Engineer: How does a small protein cover a greasy stretch of helix while accommodating the charged side chains around it? That is the problem posed by this site on a MEDS domain-containing protein from Nitrososphaerota.

The target sequence is: MLVMISSDFKQSLAISRLCDDILESNERIFFVSSINYNGRVFESRSRNDSVLTKLSKSETEMFFMQRTLQTSLSKEFDDIVGPLNFITVQRETFLELIFPYTEGLILVVCDLDVVPNYLAKRILFVLRDFDWASKNSQIYNA

The starting 75-residue minibinder is: PTEEEFEQALDDALNAARQQFPDALDRILEKHGLTPDNRGEPLKNPDLQRDVAQAFADAYQSFTDDWDEIVRAHQ

A model of the two together, with the target as the first chain:
């Protein structure tokens, strides 16, 4: 019954494309997710079965909400020490990279043998391009 | 509770924890002589670091406690 707002649909496609681009940018990445400010998944991509597939639905929801909380709390220092660019969480079995961006955060899970700062900087360039394009898309389509 | 009320309760718990920490952080920074206009110079103070770590842990625990209660009530 609903004529959906075309900007919401375009943003959803852009986020979907962003997750695809990040996943395809490095073969060591096996999971990418866009998580909104309320800790809810918009989009996710997986290359193979991962440790995250071992979580129940409830555990997965808690996992994403905790990442959202962690990011929000970490950003409280932005006015003191500068804006947060990303968070790295190294586990014995995999590496997490968490990036704040305009729609919430991006979670990337990858193999331990990735160089975290190098991969993170490449993803930051992609996200900054996304943020710029998203602003200009709003201008052109408004 | 309805599914919509359940989801809203989880959102509310997240947002409550989000607000709890900045409020605690403001008090911690004031206690240690920092203002929003200060540069981050005193951040190496171990007492400040301990207070911040505790406030972080408290916000996480509040969220976890709320989450557990909300899930139990949804059953």
């Amino acid at each position: 019954m609903l004529v959906m707002i075309s900007s919401d649909f375009k943003q959803s496609l852009a986020i979907s494309r962003l997750c695809d681009d990040i996943l395809e940018s490095n073969e060591r990445i096996f999971f990418v997710s866009s998580i909104n400010y309320n800790g809810r998944v918009f989009e996710s991509r997986s290359r193979n079965d991962s440790v995250l597939t071992k979580l129940s639905k409830s555990e997965t929801e808690m996992f994403f909400m905790q990442r959202t909380l962690q990011t929000s709390l970490s950003k409280e220092f932005d006015d003191i020490v500068g804006p947060l660019n990303f968070i790295t969480v190294q586990r014995e079995t995999f590496l997490e990279l968490i990036f704040p961006y305009t729609e919430g955060l991006i979670l990337v899970v990858c193999d331990l043998d990735v160089v975290p700062n190098y991969l993170a900087k490449r993803i930051l360039f992609v996200l900054r391009d996304f943020d710029w394009a998203s602003k200009n898309s709003q201008i052109y389509n408004a | 509770p309805t599914e919509e009320e359940f989801e809203q309760a989880l959102d509310d718990a997240l947002n409550a924890a989000r607000q709890q920490f900045p409020d605690a952080l403001d008090r911690i920074l004031e206690k240690h002589g920092l203002t929003p206009d200060n540069r981050g110079e005193p951040l190496k103070n171990p007492d400040l670091q301990r207070d911040v770590a505790q406030a972080f842990a408290d916000a996480y625990q509040s969220f976890t406690d709320d989450w557990d209660e909300i899930v139990r009530a949804h059953q």

Analyst: Two binder helices lie across the target's Met62, Met65, Leu69, Leu73 and Phe77, which are bordered by its Arg40, Lys57, Glu61 and Glu76. All structures here are computed, so every binding effect is a prediction rather than a measurement.

Engineer: Each variant is compared with the best design so far, the parent sequence. What do L25G and F56Y do together?

Analyst: Binder Leu25 rests on target Phe77, and binder Phe56 on target Leu73. Predicted binding is about the same, so neither substitution is kept. Gly25 hardly reaches Phe77, but binder Leu29 now does, and Tyr56 adds a hydrogen bond to target Ser74. These gains may offset the loss.

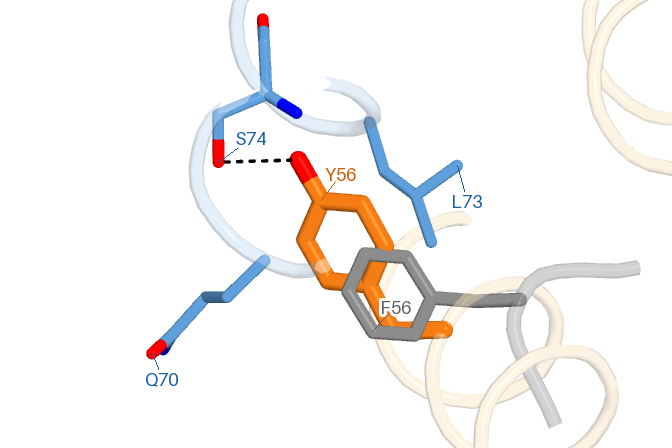
F56Y is shown by target Gln70, Leu73 and Ser74, with the old side chain gray, the new one orange and target residues blue. The close-ups each come from a single predicted structure, whose polar contacts are dashed; some don't hold up in repeat predictions, and the text doesn't count them.

Engineer: What about F6R, in the first helix?

Analyst: Binder Phe6 has no consistent partner on the target. The variant is predicted to bind more tightly and becomes the parent sequence. Arg6 forms a salt bridge with target Glu61, which probably outweighs its closeness to the target's positive Lys57 and the loss of binder Glu7's bridge to target Arg40.

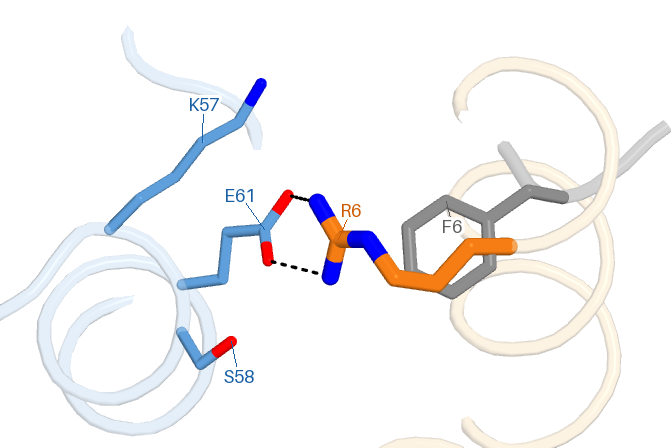
F6R is shown with target Lys57, Ser58 and Glu61.

Engineer: And F63Q, in the second helix?

Analyst: Binder Phe63 lies against target Met62, Met65 and Leu69. The predicted effect is strongly negative, and the substitution is dropped. No reliable bound arrangement emerges, so the new contacts are unknown, but a polar amide is presumably a poor match for those oily side chains.

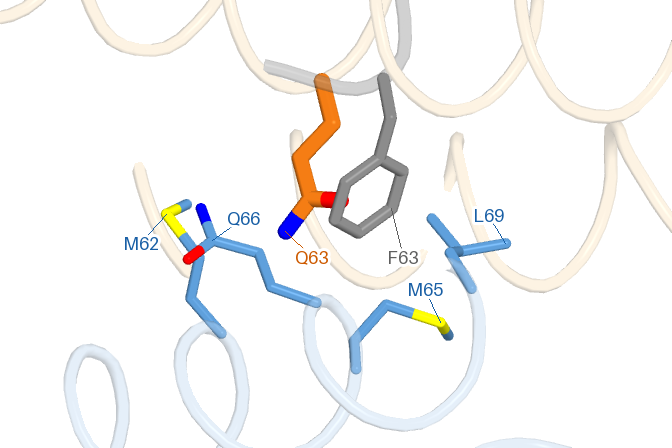
F63Q is shown with target Met62, Met65, Gln66 and Leu69.

Engineer: How does L14V fare?

Analyst: Binder Leu14 spans target Asn38, Met65 and Leu69. The variant underperforms in silico, so leucine stays. Val14 reaches only Met65, suggesting that this position needs length as well as hydrophobicity.

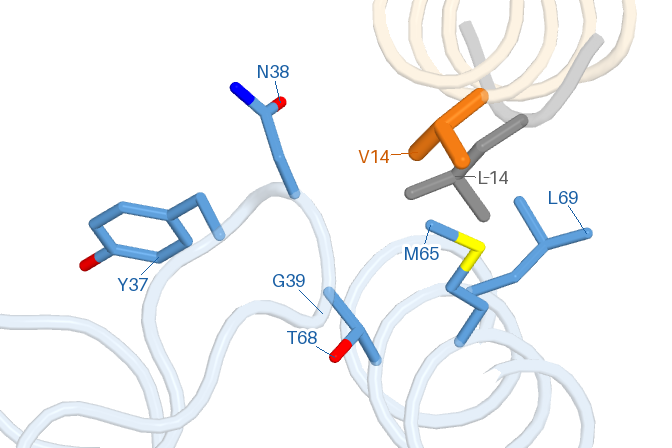
L14V appears among target Asn38, Met65, Thr68 and Leu69.

Engineer: What happens with F21Y?

Analyst: Binder Phe21 touches target Leu73, Glu76 and Phe77. The predicted effect is roughly neutral, and the parent sequence stands. Tyr21 loses Phe77 but holds the others, while binder Phe56 picks up target Gln70. The retained ring probably does much the same job.

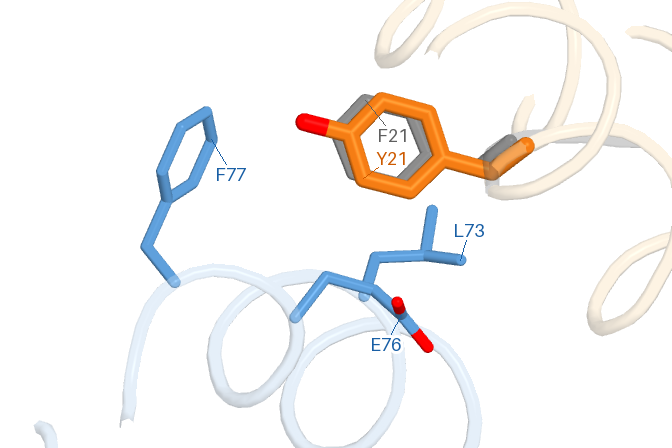
F21Y appears beside target Leu73, Glu76 and Phe77.

Engineer: And D11W with L14Y?

Analyst: Binder Asp11 makes a salt bridge with target Arg40, and Leu14, a helical turn along, meets target Asn38, Met65 and Leu69. The pair is predicted to bind far more weakly and is discarded. The binder cannot be placed with confidence. Crowding or the missing charge could be responsible, but the substitutions cannot be judged separately.

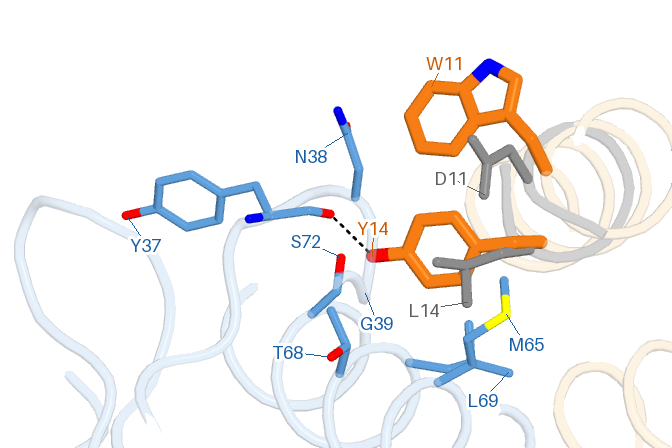
L14Y and D11W are shown near target Tyr37, Asn38, Met65 and Leu69.

Engineer: What does W67F do?

Analyst: Binder Trp67, late in the second helix, leans on target Ser58 and Met62. This variant outperforms the parent sequence by a wide margin in silico and replaces it. Phe67 keeps those partners and adds target Glu61 and Met65, while binder Val71 reaches Ser58. The smaller ring may let the helix settle more snugly.

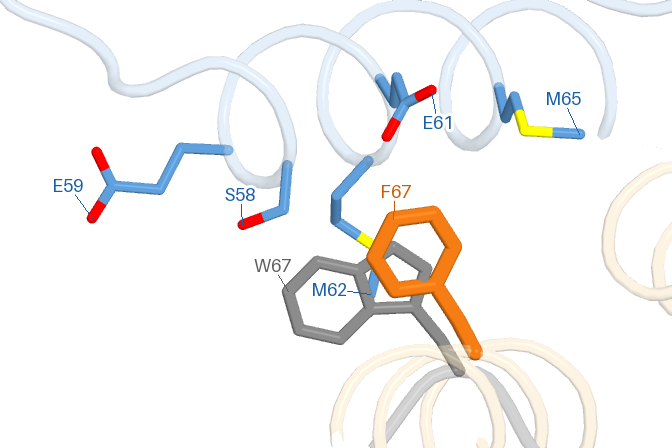
W67F is shown with target Ser58, Glu61, Met62 and Met65.

Engineer: How about R6N with D11I?

Analyst: Binder Arg6 and Asp11 form salt bridges with target Glu61 and Arg40, respectively. The predicted effect is negative, so neither is kept. Asn6 finds no lasting contact, and Ile11 retains only its packing against target Asn38. Binder Glu7 pairs with Arg40 instead, apparently too little compensation, though the cost of each substitution is unresolved.

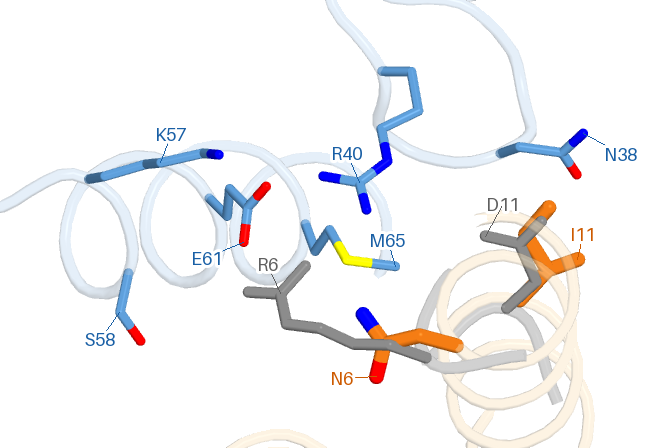
D11I and R6N appear with target Asn38, Arg40, Lys57 and Glu61.

Engineer: What comes of A17W with F63R?

Analyst: Binder Ala17 touches target Leu69, which binder Phe63 covers along with target Met62 and Met65. The variant underperforms severely in silico and is set aside, with no trustworthy placement on the target. A charge on that nonpolar patch could be costly, as could tryptophan's bulk, and this pair does not distinguish them.

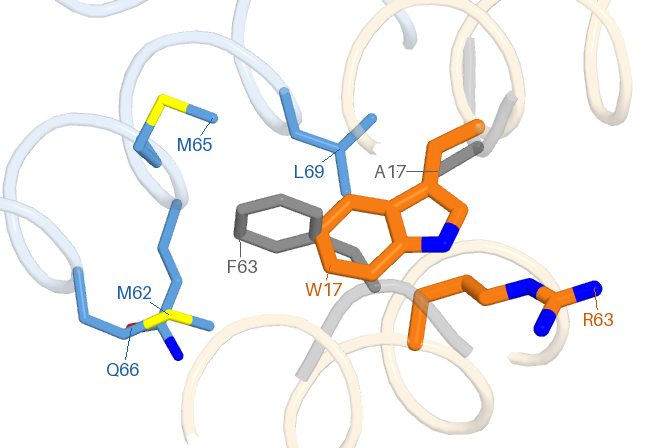
F63R and A17W appear with target Met62, Met65, Gln66 and Leu69.

Engineer: And F56Y by itself?

Analyst: Binder Phe56 currently contacts target Gln70 and Leu73. Predicted binding is essentially unchanged, and phenylalanine stays. Tyr56 touches only Leu73, without the earlier hydrogen bond to target Ser74, so the hydroxyl seems to offer little.

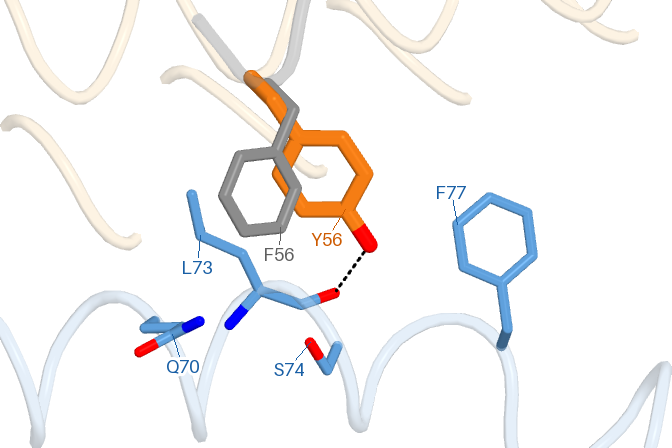
F56Y is shown with target Gln70, Leu73, Ser74 and Phe77.

Engineer: What about R27A with R39K?

Analyst: Binder Arg27 makes no regular contact with the target, while Arg39, in the binder's loop, rests on target Ile80. The variant comes out about level in silico and is not adopted. Ala27 also stays clear of the target and Lys39 still meets Ile80, consistent with a largely undisturbed interface.

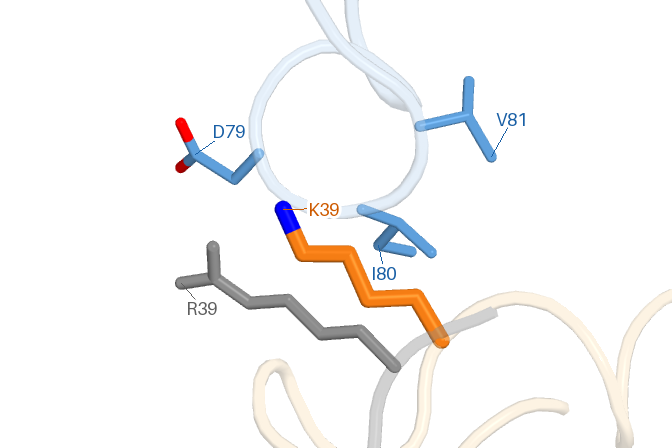
R39K is shown beside target Asp79, Ile80 and Val81.

Engineer: And R39K alone?

Analyst: Binder Arg39 again starts against target Ile80. The predicted effect is neutral, leaving the parent sequence in place. Lysine preserves the contact, plausibly because both side chains offer a long hydrocarbon stem.

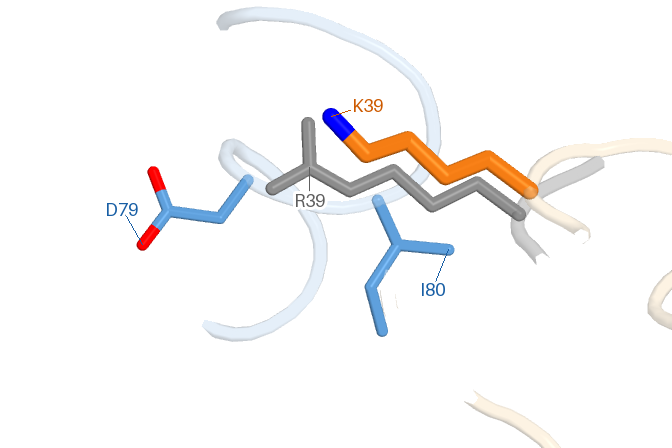
R39K appears with target Asp79 and Ile80.

Engineer: How does F67Y compare?

Analyst: Binder Phe67 fits against target Ser58, Glu61, Met62 and Met65. The variant is predicted to bind more weakly and is dropped. Tyr67 gains hydrogen bonds to the Ser58 backbone and to Glu61, yet these may not repay the cost of stripping water from its hydroxyl. Salt bridges also shift: binder Glu3 loses target Lys57, and binder Glu7 gains target Arg40.

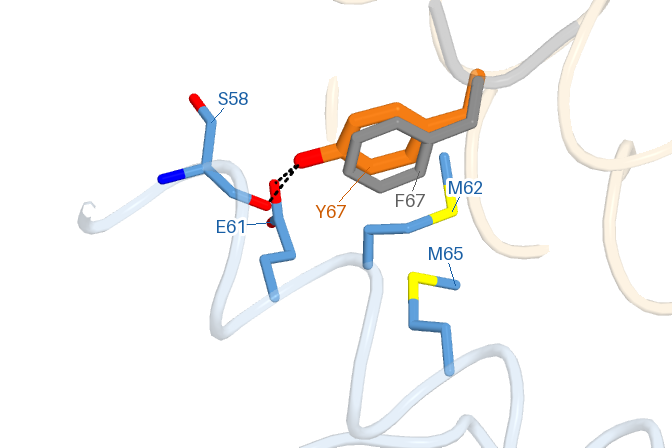
F67Y appears among target Ser58, Glu61, Met62 and Met65.

Engineer: What happens with R6Y?

Analyst: Binder Arg6 pairs with target Glu61, close to target Lys57. The variant underperforms in silico, so arginine stays. Tyr6 hydrogen-bonds to Glu61, but a neutral donor appears less useful than a positive charge, which also fits the phenylalanine and asparagine results.

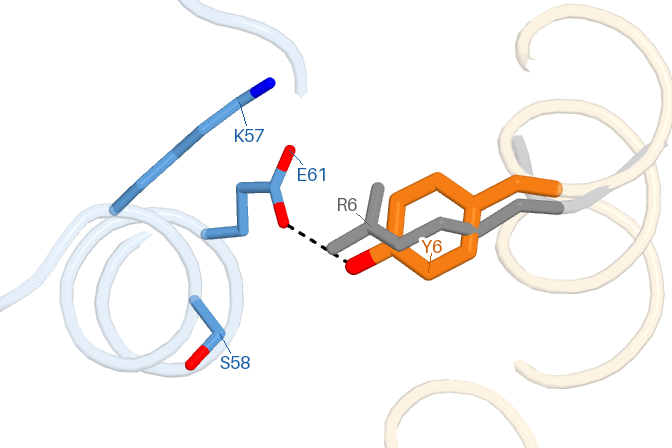
R6Y is shown with target Lys57, Ser58 and Glu61.

Engineer: And F63I?

Analyst: Binder Phe63 covers target Met62, Met65 and Leu69. The variant is predicted to bind much more weakly and is rejected. Ile63 misses Met62, and other packing is lost, including binder Leu14 against Met65 and binder Tyr60 against target Gln66. Being nonpolar seems insufficient here, and the ring's reach and flat shape probably matter.

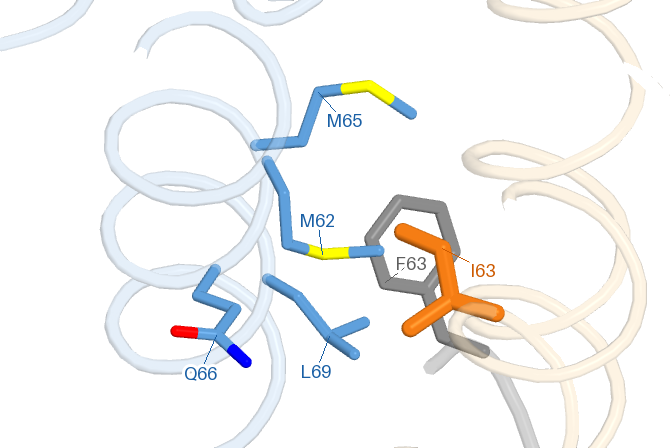
F63I is shown with target Met62, Met65, Gln66 and Leu69.

Engineer: What does R39F do?

Analyst: Binder Arg39 lies alongside target Ile80. Predicted binding hardly moves, and the substitution is not kept. Phe39 maintains that contact, while binder Leu43 loses Ile80 and binder Tyr60 loses target Gln66. The charge at this loop position appears dispensable.

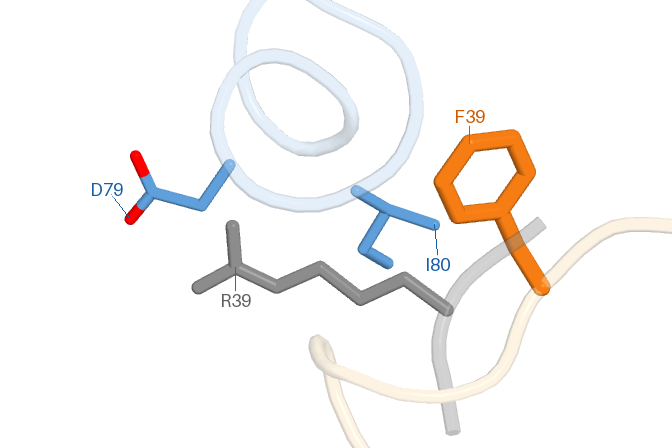
R39F appears beside target Asp79 and Ile80.

Engineer: How about A17Y with G40L?

Analyst: Binder Ala17 sits on target Leu69, and binder Gly40 just grazes target Ile80. The variant roughly matches the parent sequence in silico and is not carried forward. Tyr17 only brushes target Leu69 and Leu73, and Leu40 has no stable target partner. The added bulk may be tolerated because it stays mostly outside the interface.

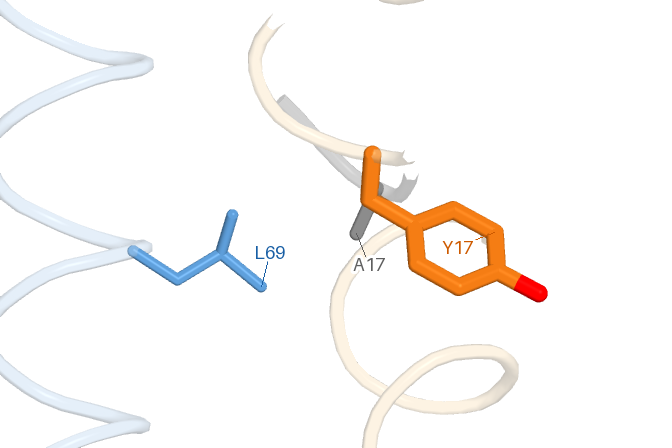
A17Y is shown with target Leu69.

Engineer: And F21Y with F56Q?

Analyst: Binder Phe21 meets target Leu73, Glu76 and Phe77, and binder Phe56 meets target Gln70 and Leu73. The predicted effect is about neutral, so the parent sequence holds. Tyr21 gives up Phe77 and Gln56 gives up Gln70. New packing may compensate, as binder Leu14, Leu25 and Leu29 reach target Thr68, Glu76 and Ile80, respectively.

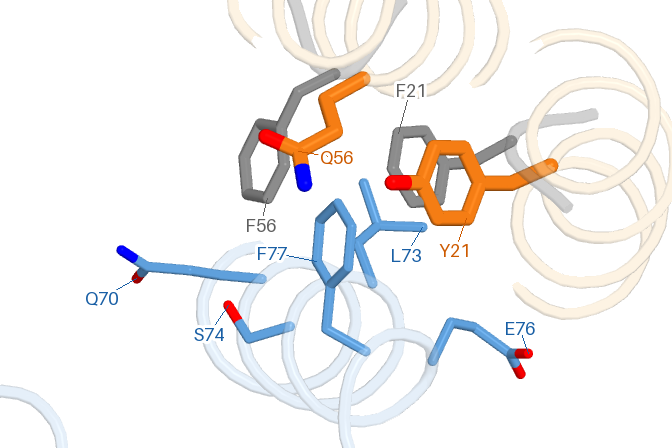
F21Y and F56Q appear with target Gln70, Leu73, Glu76 and Phe77.

Engineer: What about F21Y with Y60M?

Analyst: Binder Phe21 again touches target Leu73, Glu76 and Phe77, while binder Tyr60 contacts only target Gln66 in this parent sequence. The pair is predicted to bind more tightly, and both are kept. Met60 extends across target Gln66, Leu69, Gln70 and Leu73, and Tyr21 retains Leu73 and Glu76. Flexible methionine may follow this surface better than a rigid ring. F21Y alone is neutral in an earlier background, but Y60M is never isolated, so the credit goes to the pair.

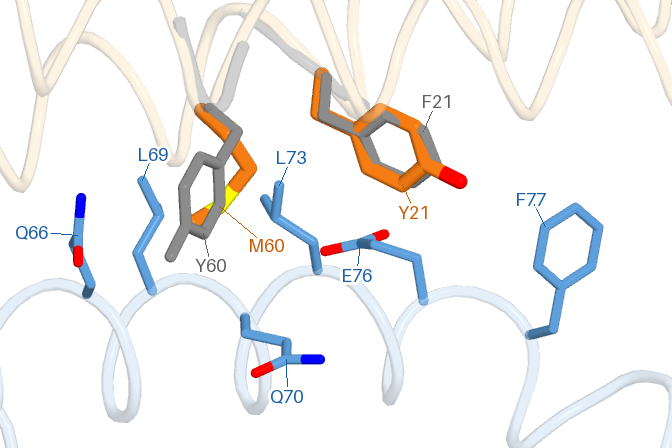
Y60M and F21Y are shown with target Gln66, Leu69, Gln70, Leu73, Glu76 and Phe77.

Engineer: Which design is best overall?

Analyst: The one carrying F6R, F21Y, Y60M and W67F, which is predicted to bind far more tightly than the start, with a confidently modelled interface.

Its sequence is: PTEEEREQALDDALNAARQQYPDALDRILEKHGLTPDNRGEPLKNPDLQRDVAQAFADAMQSFTDDFDEIVRAHQ

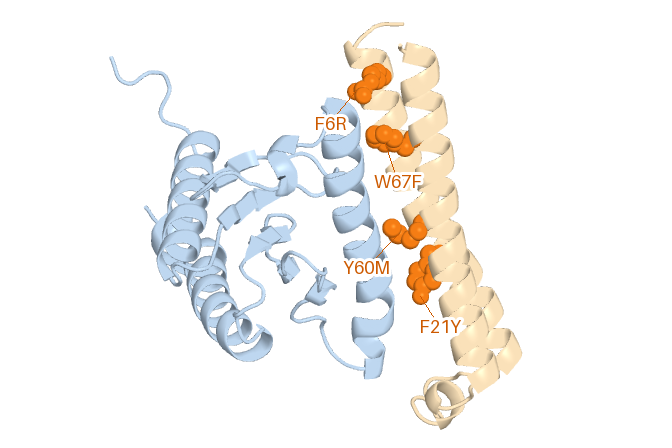
The whole final complex shows the target in pale blue and the binder in pale orange, with side chains that differ from the start as orange spheres.

Engineer: So what does this target want from a binder?

Analyst: The predictions favor closely fitted nonpolar side chains over the target's Met62, Met65, Leu69 and Leu73. On the binder, that means phenylalanine at 63 and 67, leucine at 14, and methionine at 60 as paired with Tyr21. At the rim they favor complementary charge, most clearly binder Arg6 facing target Glu61. Binder Asp11 facing target Arg40 fits that pattern, though it is never changed alone. Binder positions 21, 39 and 56 are more forgiving.

They disfavor replacing the binder's ring at 63 with a polar or smaller branched side chain, shortening Leu14, putting tryptophan or tyrosine at 67, and removing the charge at 6. Bulky aromatics at 11 and 14 together also fare badly. Across the nonpolar patch, predicted binding seems to reward shape and reach more than added hydrogen bonds.